Shaping a nanobody interface against SpoVG

We start with a nanobody of 117 residues, seated against the strands and neighbouring loops of SpoVG, a putative septation protein from Eubacteriales. Every structure and change in binding here is a computer prediction, with nothing measured at the bench.

Here is the target: MKVTAKIVAHLSNEGRLKAIATVCLNNEFLITGVRVVECEKGPCVFMPSRKTKSKEYRDICFPITPELHGQIKAAVLGVYHSQGEETVPAE

And here is the starting binder: QLQLVESGGGLVQAGGSLRLSCTASGSTNAMGWFRQGPGKEREFVASIETKSGRTLYVDSVKGRFTISRDNAKNTLYLQMNSLKSEDTAVYYCAALTATDDYYDFHWGKGTRVTVSS

The two are predicted to dock like this:
């Protein structure tokens, strides 16, 4: 399984959400809305979710094997750390 | 309800410049531009983090497009220089609002940019 990722936004907020990413599987299937969240032990990767009628969030897609879960996490965090060091050009 | 009001699209000659604007009606955590060319899927162009001003660009526009924001006016800009025919698209303003670990995307109506020879 080929897994690639891109960051589409970094966020300034008081909450834990730090970035939004896309994940592409085998250059054929694009997953949008992947979240990078600052957890106690460092950044975590969460799959896209939607709010249900009961106001709970539910993932709309997710890996069902540890191998794919690890590939997605590694791809997203890899680009997050490399693109997280980009700076705003001087005003 | 967050509203996004876009302007600045139009017809321009190849090699020319345009400046797109988008005013947000409320607070945002990030803003950006996406585009959709004829027969193509919507693609990311550029984003800016609202407080820090940190920017991201798709590789095909680096060095030609500049995203910026006027915090006092709550207005997002995209300066597009050295325009090419492949830049022809409907350009969408986007804004992101975050709630804890989650977010909402908000989209403008889009503004058409046509680059002619």
């Amino acid at each position: 399984m080929k897994v690639t990722a891109k960051i589409v936004a970094h966020l300034s907020n008081e909450g834990r959400l730090k970035a939004i990413a896309t994940v592409c599987l085998n250059n054929e299937f694009l997953i949008t809305g992947v979240r990078v969240v600052e957890c106690e032990k460092g950044p975590c990767v969460f799959m896209p979710s939607r709010k249900t009628k009961s106001k709970e969030y539910r993932d709309i897609c997710f890996p069902i094997t540890p191998e794919l879960h690890g590939q997605i996490k590694a791809a997203v965090l890899g680009v997050y750390h490399s693109q997280g060091e980009e700076t705003v050009p001087a005003e | 309800q967050l509203q996004l009001v876009e302007s600045g699209g139009g017809l321009v000659q190849a090699g020319g410049s345009l400046r797109l604007s988008c005013t947000a009606s409320g607070s945002t955590n990030a803003m950006g531009w996406f585009r959709q060319g004829p027969g193509k899927e919507r693609e990311f162009v550029a984003s800016i983090e609202t407080k820090s001003g940190r920017t991201l660009y798709v590789d095909s526009v680096k060095g030609r497009f500049t995203i910026s924001r006027d915090n006092a006016k709550n207005t997002l800009y995209l300066q597009m220089n050295s325009l090419k025919s492949e830049d022809t698209a409907v350009y969408y303003c986007a804004a992101l609002t975050a709630t804890d670990d989650y977010y909402d995307f908000h989209w403008g109506k889009g503004t058409r940019v046509t680059v002619s020879s």

The binder holds on in two places. Its Phe44, Ser47, Glu49, Arg54 and Leu56 line up along the target from Ile7 to Ser12, a strand running into a loop. Its Leu96 and residues 100 to 103 cover an adjoining patch that includes target Arg16, Leu17, Ile20 and Arg35. Each trial alters the best design so far, which we call the template, and is compared with it.

Trial 1 changes binder Ser47 to Ile. The serine makes a hydrogen bond to the backbone of target Val8. Computed binding goes down, and the variant cannot be placed reliably on the target. Isoleucine has no hydroxyl, so it probably gives up that bond while crowding the strand.

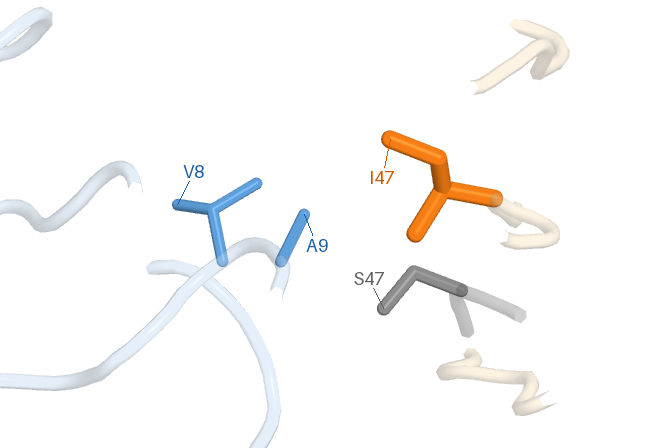
Ser47 to Ile beside target Val8 and Ala9, with the old side chain gray, the new one orange and target residues blue. These views use one predicted model apiece and draw its polar contacts as dashes; some don't hold up in repeat predictions, and the text doesn't count them.

Trial 2 combines Glu49 to Leu, Ser52 to Leu and Tyr102 to Met. The glutamate lies against target His10, Leu11 and Ser12, hydrogen bonding to Ser12. The serine grazes target Ser12 and Val88, and the tyrosine rests on target Arg35 and Tyr57. The result is a large predicted loss, with no trustworthy bound arrangement. Removing hydrogen bonds and an aromatic ring could both matter, but we cannot divide the blame.

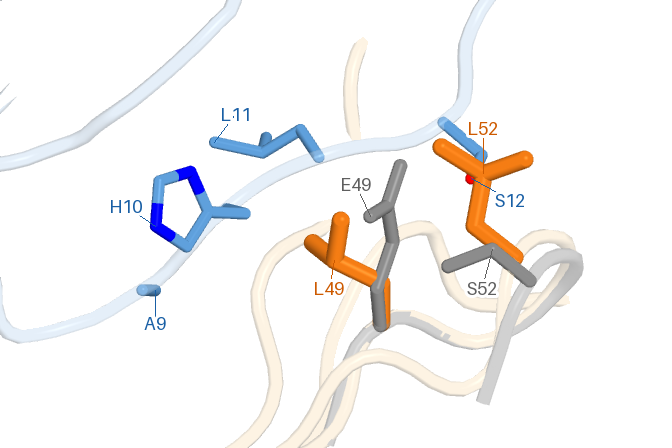
Glu49 to Leu and Ser52 to Leu, overlaid on the template's pose near target Ala9 through Ser12.

In trial 3 we take Glu49 to Phe alone, replacing the side chain that bonds to target Ser12. This is expected to hurt. Where the binder would settle is unclear, but a bulky ring with no polar groups seems a poor match for the exposed backbone and hydroxyl here.

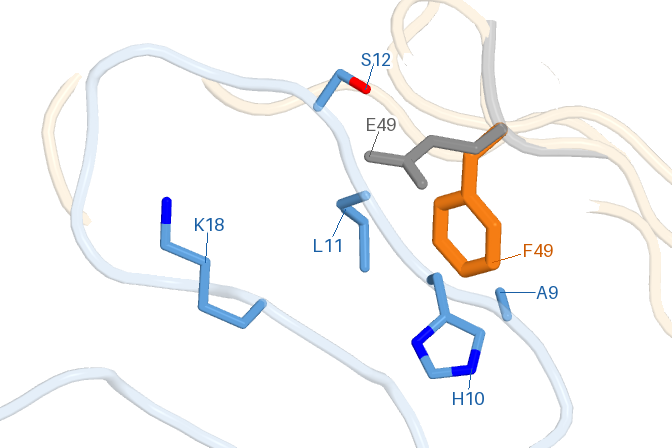
Glu49 to Phe, overlaid on the template's pose near target His10, Leu11, Ser12 and Lys18.

Trial 4 brings together Arg54 to Tyr, Leu96 to Ile and Tyr103 to Leu. The arginine hydrogen bonds to target His10 and the Gly84 backbone, the leucine touches target Leu11 and Ile20, and the tyrosine covers target Leu17, Ile20 and Arg35. Together the substitutions are predicted to destabilize the complex. The new contacts are too uncertain to read, and any of the three could be responsible.

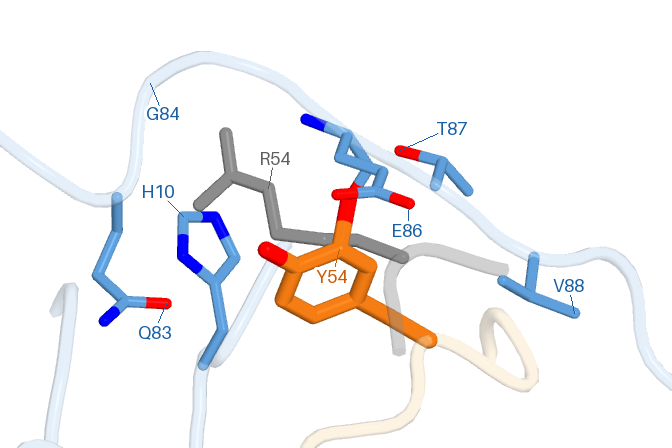
Arg54 to Tyr, with target His10, Gln83, Gly84 and Glu86.

Trial 5 turns Asp100 to Tyr. The aspartate pairs with target Leu17 through a hydrogen bond between their backbones. The substitution is predicted to be harmful. Yet the tyrosine keeps that bond, adds a backbone bond to target Arg16 and leans on Gly15, so the contacts do not explain the result.

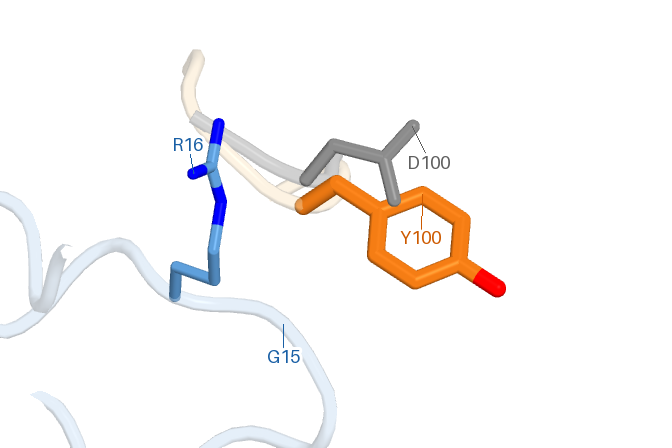
Asp100 to Tyr, next to target Gly15 and Arg16.

Trial 6 changes the same residue, Asp100 to Asn, again starting from the backbone bond to target Leu17. Computed binding stays about level, and we keep the template. The asparagine only brushes target Arg16 and Leu17. It is close to aspartate in size, and the result suggests that the negative charge is dispensable.

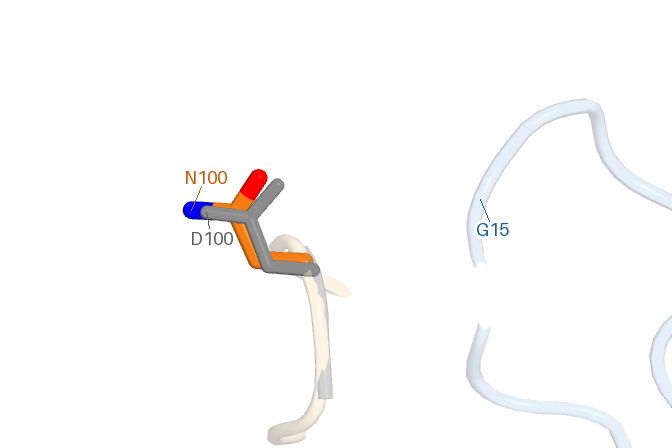
Asp100 to Asn, next to target Gly15.

With trial 7 we change Arg54 to Thr, at the residue that reaches both target His10 and the backbone of Gly84. We get a predicted loss and no dependable picture of the complex. A likely reading is that threonine is too short to bridge those two parts of the target.

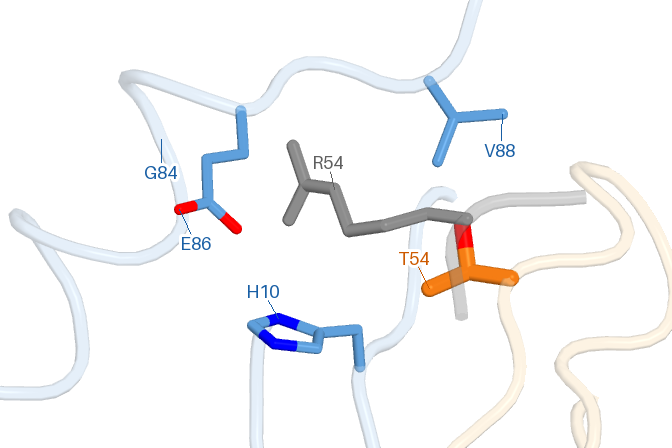
Arg54 to Thr, among target His10, Gly84, Glu86 and Val88.

Trial 8 takes Tyr103 to Met. The tyrosine ring sits against target Leu17, Ile20 and Arg35. Computed binding falls, leaving the binder's position in doubt. Methionine is hydrophobic, but its flexible chain probably cannot stand in for a broad, rigid ring.

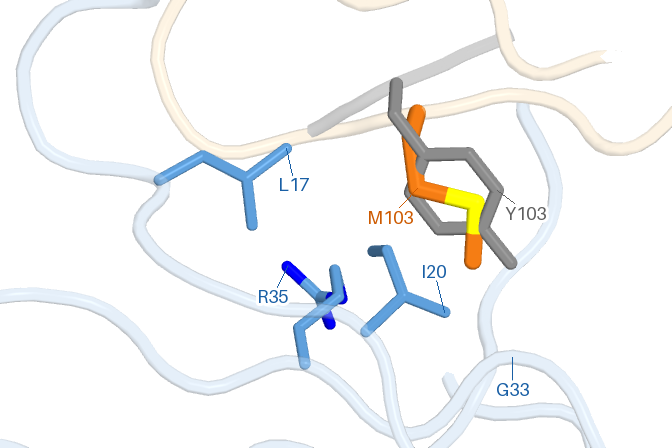
Tyr103 to Met, with target Leu17, Ile20, Gly33 and Arg35.

Trial 9 makes three substitutions: Gly53 to Leu, Leu56 to Asn and Tyr102 to Val. The glycine has no lasting contact, the leucine spreads across target Ile7 through His10 and Gln83, and the tyrosine meets target Arg35 and Tyr57. The combination is expected to hurt badly, and no clear binding geometry emerges. Lost packing at binder positions 56 and 102 is plausible, as is strain from replacing a flexible glycine, but none is tested alone here.

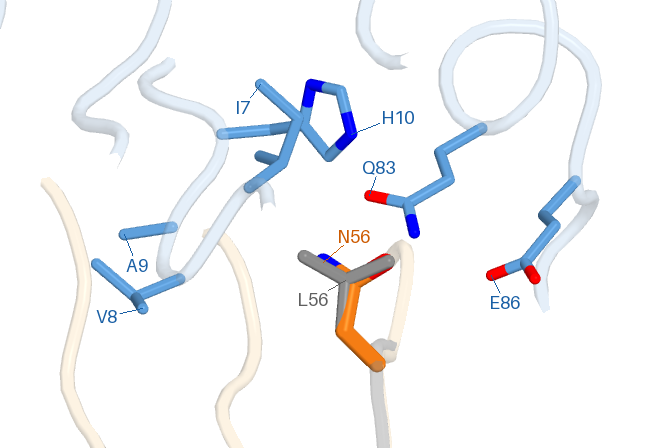
Leu56 to Asn, overlaid on the template's pose beside target Ile7 through His10 and Gln83.

In trial 10 the substitution is Leu96 to Phe, where the leucine nestles against target Leu11 and Ile20. It is predicted to destabilize the complex. Without reliable new contacts, we can only infer that this hydrophobic spot has too little room for a ring.

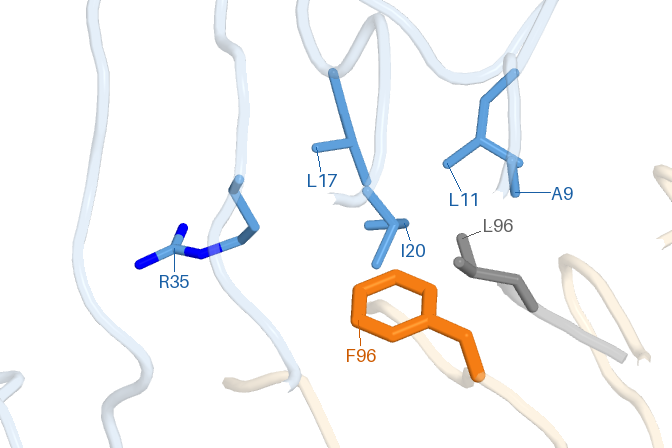
Leu96 to Phe, near target Leu11, Leu17, Ile20 and Arg35.

Trial 11 changes Tyr103 to Phe, removing the hydroxyl from the ring that covers target Leu17, Ile20 and Arg35. Computed binding goes up, and this becomes the template. The phenylalanine keeps those neighbours and also meets target Gly33. Taken with the methionine result, this suggests a largely nonpolar patch that suits an aromatic ring, which may seat better without a hydroxyl to accommodate.

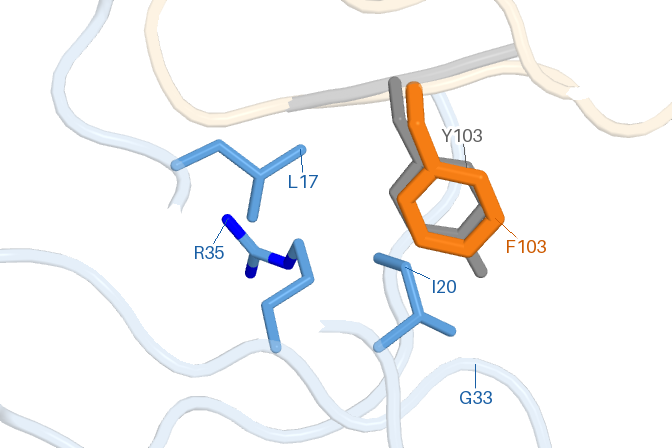
Tyr103 to Phe, with target Leu17, Ile20, Gly33 and Arg35.

Trial 12 joins Asp100 to Asn, Asp101 to Tyr and Phe105 to Tyr. In the current template, Asp100 only skims target Gly15, Arg16 and Leu17. Asp101 forms a salt bridge with target Arg16, touches Val37 and bonds through its backbone to Arg35, while Phe105 has no consistent partner. The set gives a predicted gain, and all three substitutions go forward.

Binder Asn100 now pairs its backbone with target Arg16 and Leu17, and its side chain bonds to the Arg16 backbone. Tyr101 gives up the salt bridge but keeps the other contacts, and Tyr105 lightly touches target Val8 and Ile20. Meanwhile, binder Leu96 loses its packing. Better backbone pairing may explain the gain, but Asn100 alone was neutral in the earlier template, so no single substitution earns the credit.

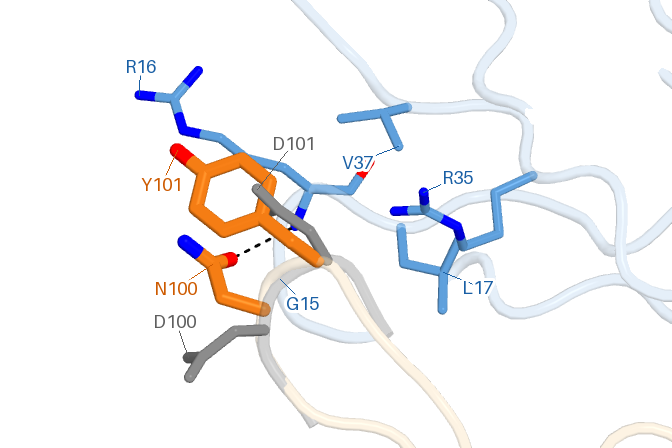
Asp101 to Tyr and Asp100 to Asn, with target Gly15, Arg16, Leu17, Arg35 and Val37.

Trial 13 takes Tyr102 to Thr, at the ring lying against target Arg35 and Tyr57. This is predicted to be harmful. The threonine still touches Tyr57 but loses Arg35, so it seems to take a larger side chain to engage both.

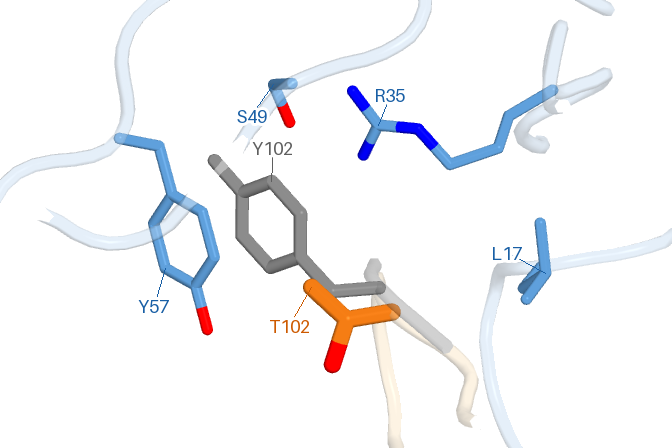
Tyr102 to Thr, with the target's Leu17, Arg35, Ser49 and Tyr57.

For trial 14 we change Ala98 to Phe. The alanine makes only glancing contact with target Leu11 and Leu17. Computed binding drops sharply, and the binder has no well-defined placement. Light contact need not mean spare room: the ring may collide with the target or distort the binder loop that carries residues 100 to 103.

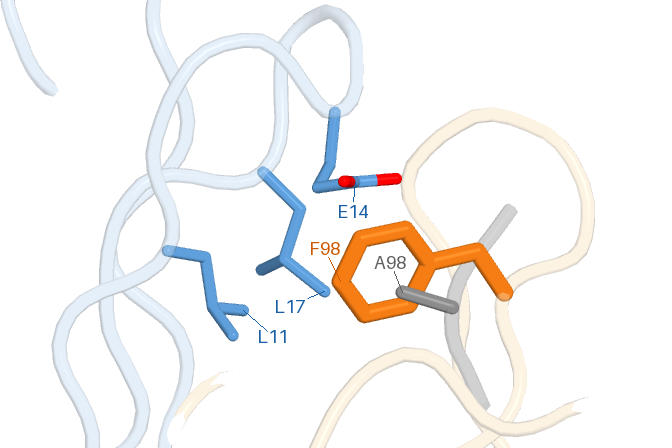
Ala98 to Phe, near target Leu11, Glu14 and Leu17.

Trial 15 changes binder Glu49 to Ser. The glutamate lies along target His10, Leu11 and Ser12, bonding to both the side chain and the backbone of Ser12. We see a large predicted gain, and the variant becomes our template.

The serine keeps those bonds and adds one to the backbone of target His10. Elsewhere, binder Asn29 now rests on target Leu11 and bonds to the Ser12 backbone, while binder Arg54 loses a bond to the backbone of target Gln83. A short polar side chain probably lets the surfaces draw closer while still satisfying the target's backbone, which also fits the poor showing of phenylalanine here.

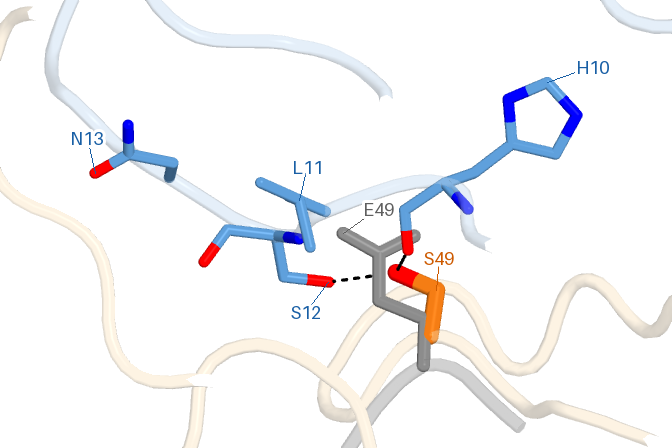
Glu49 to Ser, beside target His10, Leu11, Ser12 and Asn13.

Trial 16 takes Arg54 to Lys. At this point the arginine leans on target His10 and bonds to the Gly84 backbone. The substitution is predicted to be harmless but no real help, so the template stays. Lysine keeps the His10 contact and bonds to the backbone of target Gln83 instead. Given the threonine result, a long, positively charged hydrogen bond donor appears to suit this position.

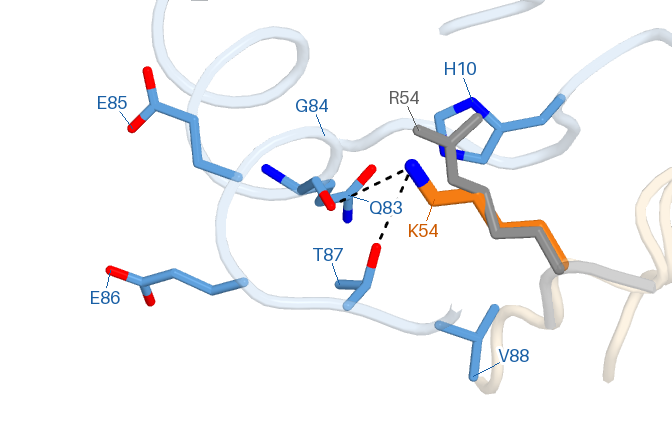
Arg54 to Lys, with target His10 and Gln83 through Val88.

Trial 17 changes Tyr102 to Phe, again at the ring touching target Arg35 and Tyr57. Computed binding is essentially unchanged, and we retain the tyrosine. Phenylalanine holds both contacts, which suggests that the ring does the work and the hydroxyl adds little.

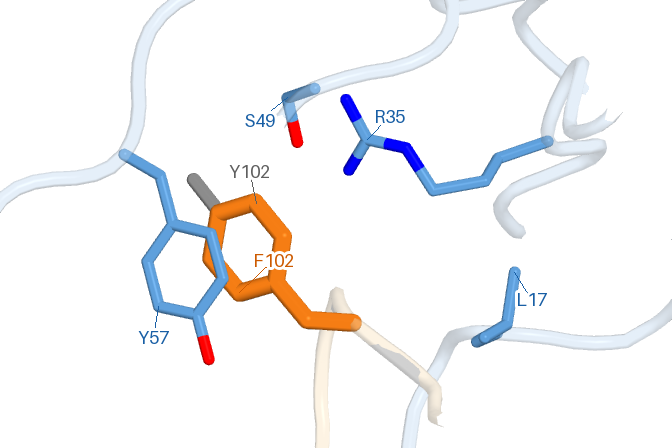
Tyr102 to Phe, with the target's Leu17, Arg35, Ser49 and Tyr57.

The best design overall is the template from trial 15, with computed binding far above that of the start. It carries Glu49 to Ser, Asp100 to Asn, Asp101 to Tyr, Tyr103 to Phe and Phe105 to Tyr. Its interface is predicted with confidence, and binder Leu96 is back against target Leu11 and Ile20.

Here is its sequence: QLQLVESGGGLVQAGGSLRLSCTASGSTNAMGWFRQGPGKEREFVASISTKSGRTLYVDSVKGRFTISRDNAKNTLYLQMNSLKSEDTAVYYCAALTATNYYFDYHWGKGTRVTVSS

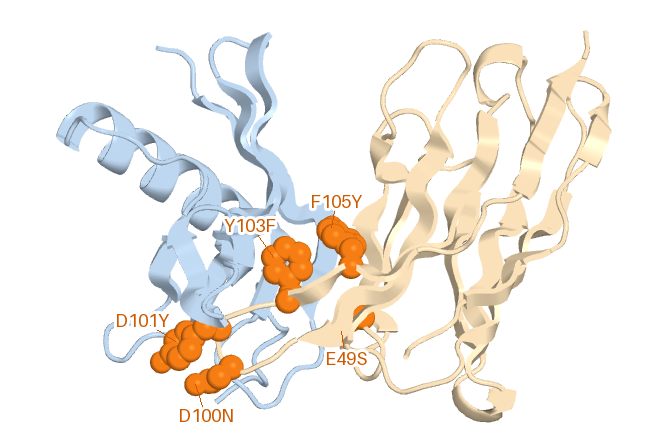
The whole final complex, with the target pale blue, the binder pale orange and the side chains that differ from the start as orange spheres.

So what does this target want from a binder? Along target Val8 to Ser12, the predictions favor small hydrogen bonding side chains, with serine at binder positions 47 and 49. Nearby, they favor a long arginine or lysine at 54, and the best design keeps Leu56 across the strand. On the adjoining patch, they favor leucine at 96, a small residue at 98, either tyrosine or phenylalanine at 102 against target Arg35 and Tyr57, and phenylalanine at 103 over target Leu17 and Ile20. Binder Asn100 and Tyr101, which lie along target Arg16, are favored as a set with Tyr105.

The predictions argue against bulky hydrophobic side chains at binder positions 47 and 49, rings at 96, 98 and 100, a short side chain at 54, and giving up the rings at 102 and 103. The pattern they favor is compact polar groups where the target offers its backbone, and aromatic faces where it offers side chains to lie against.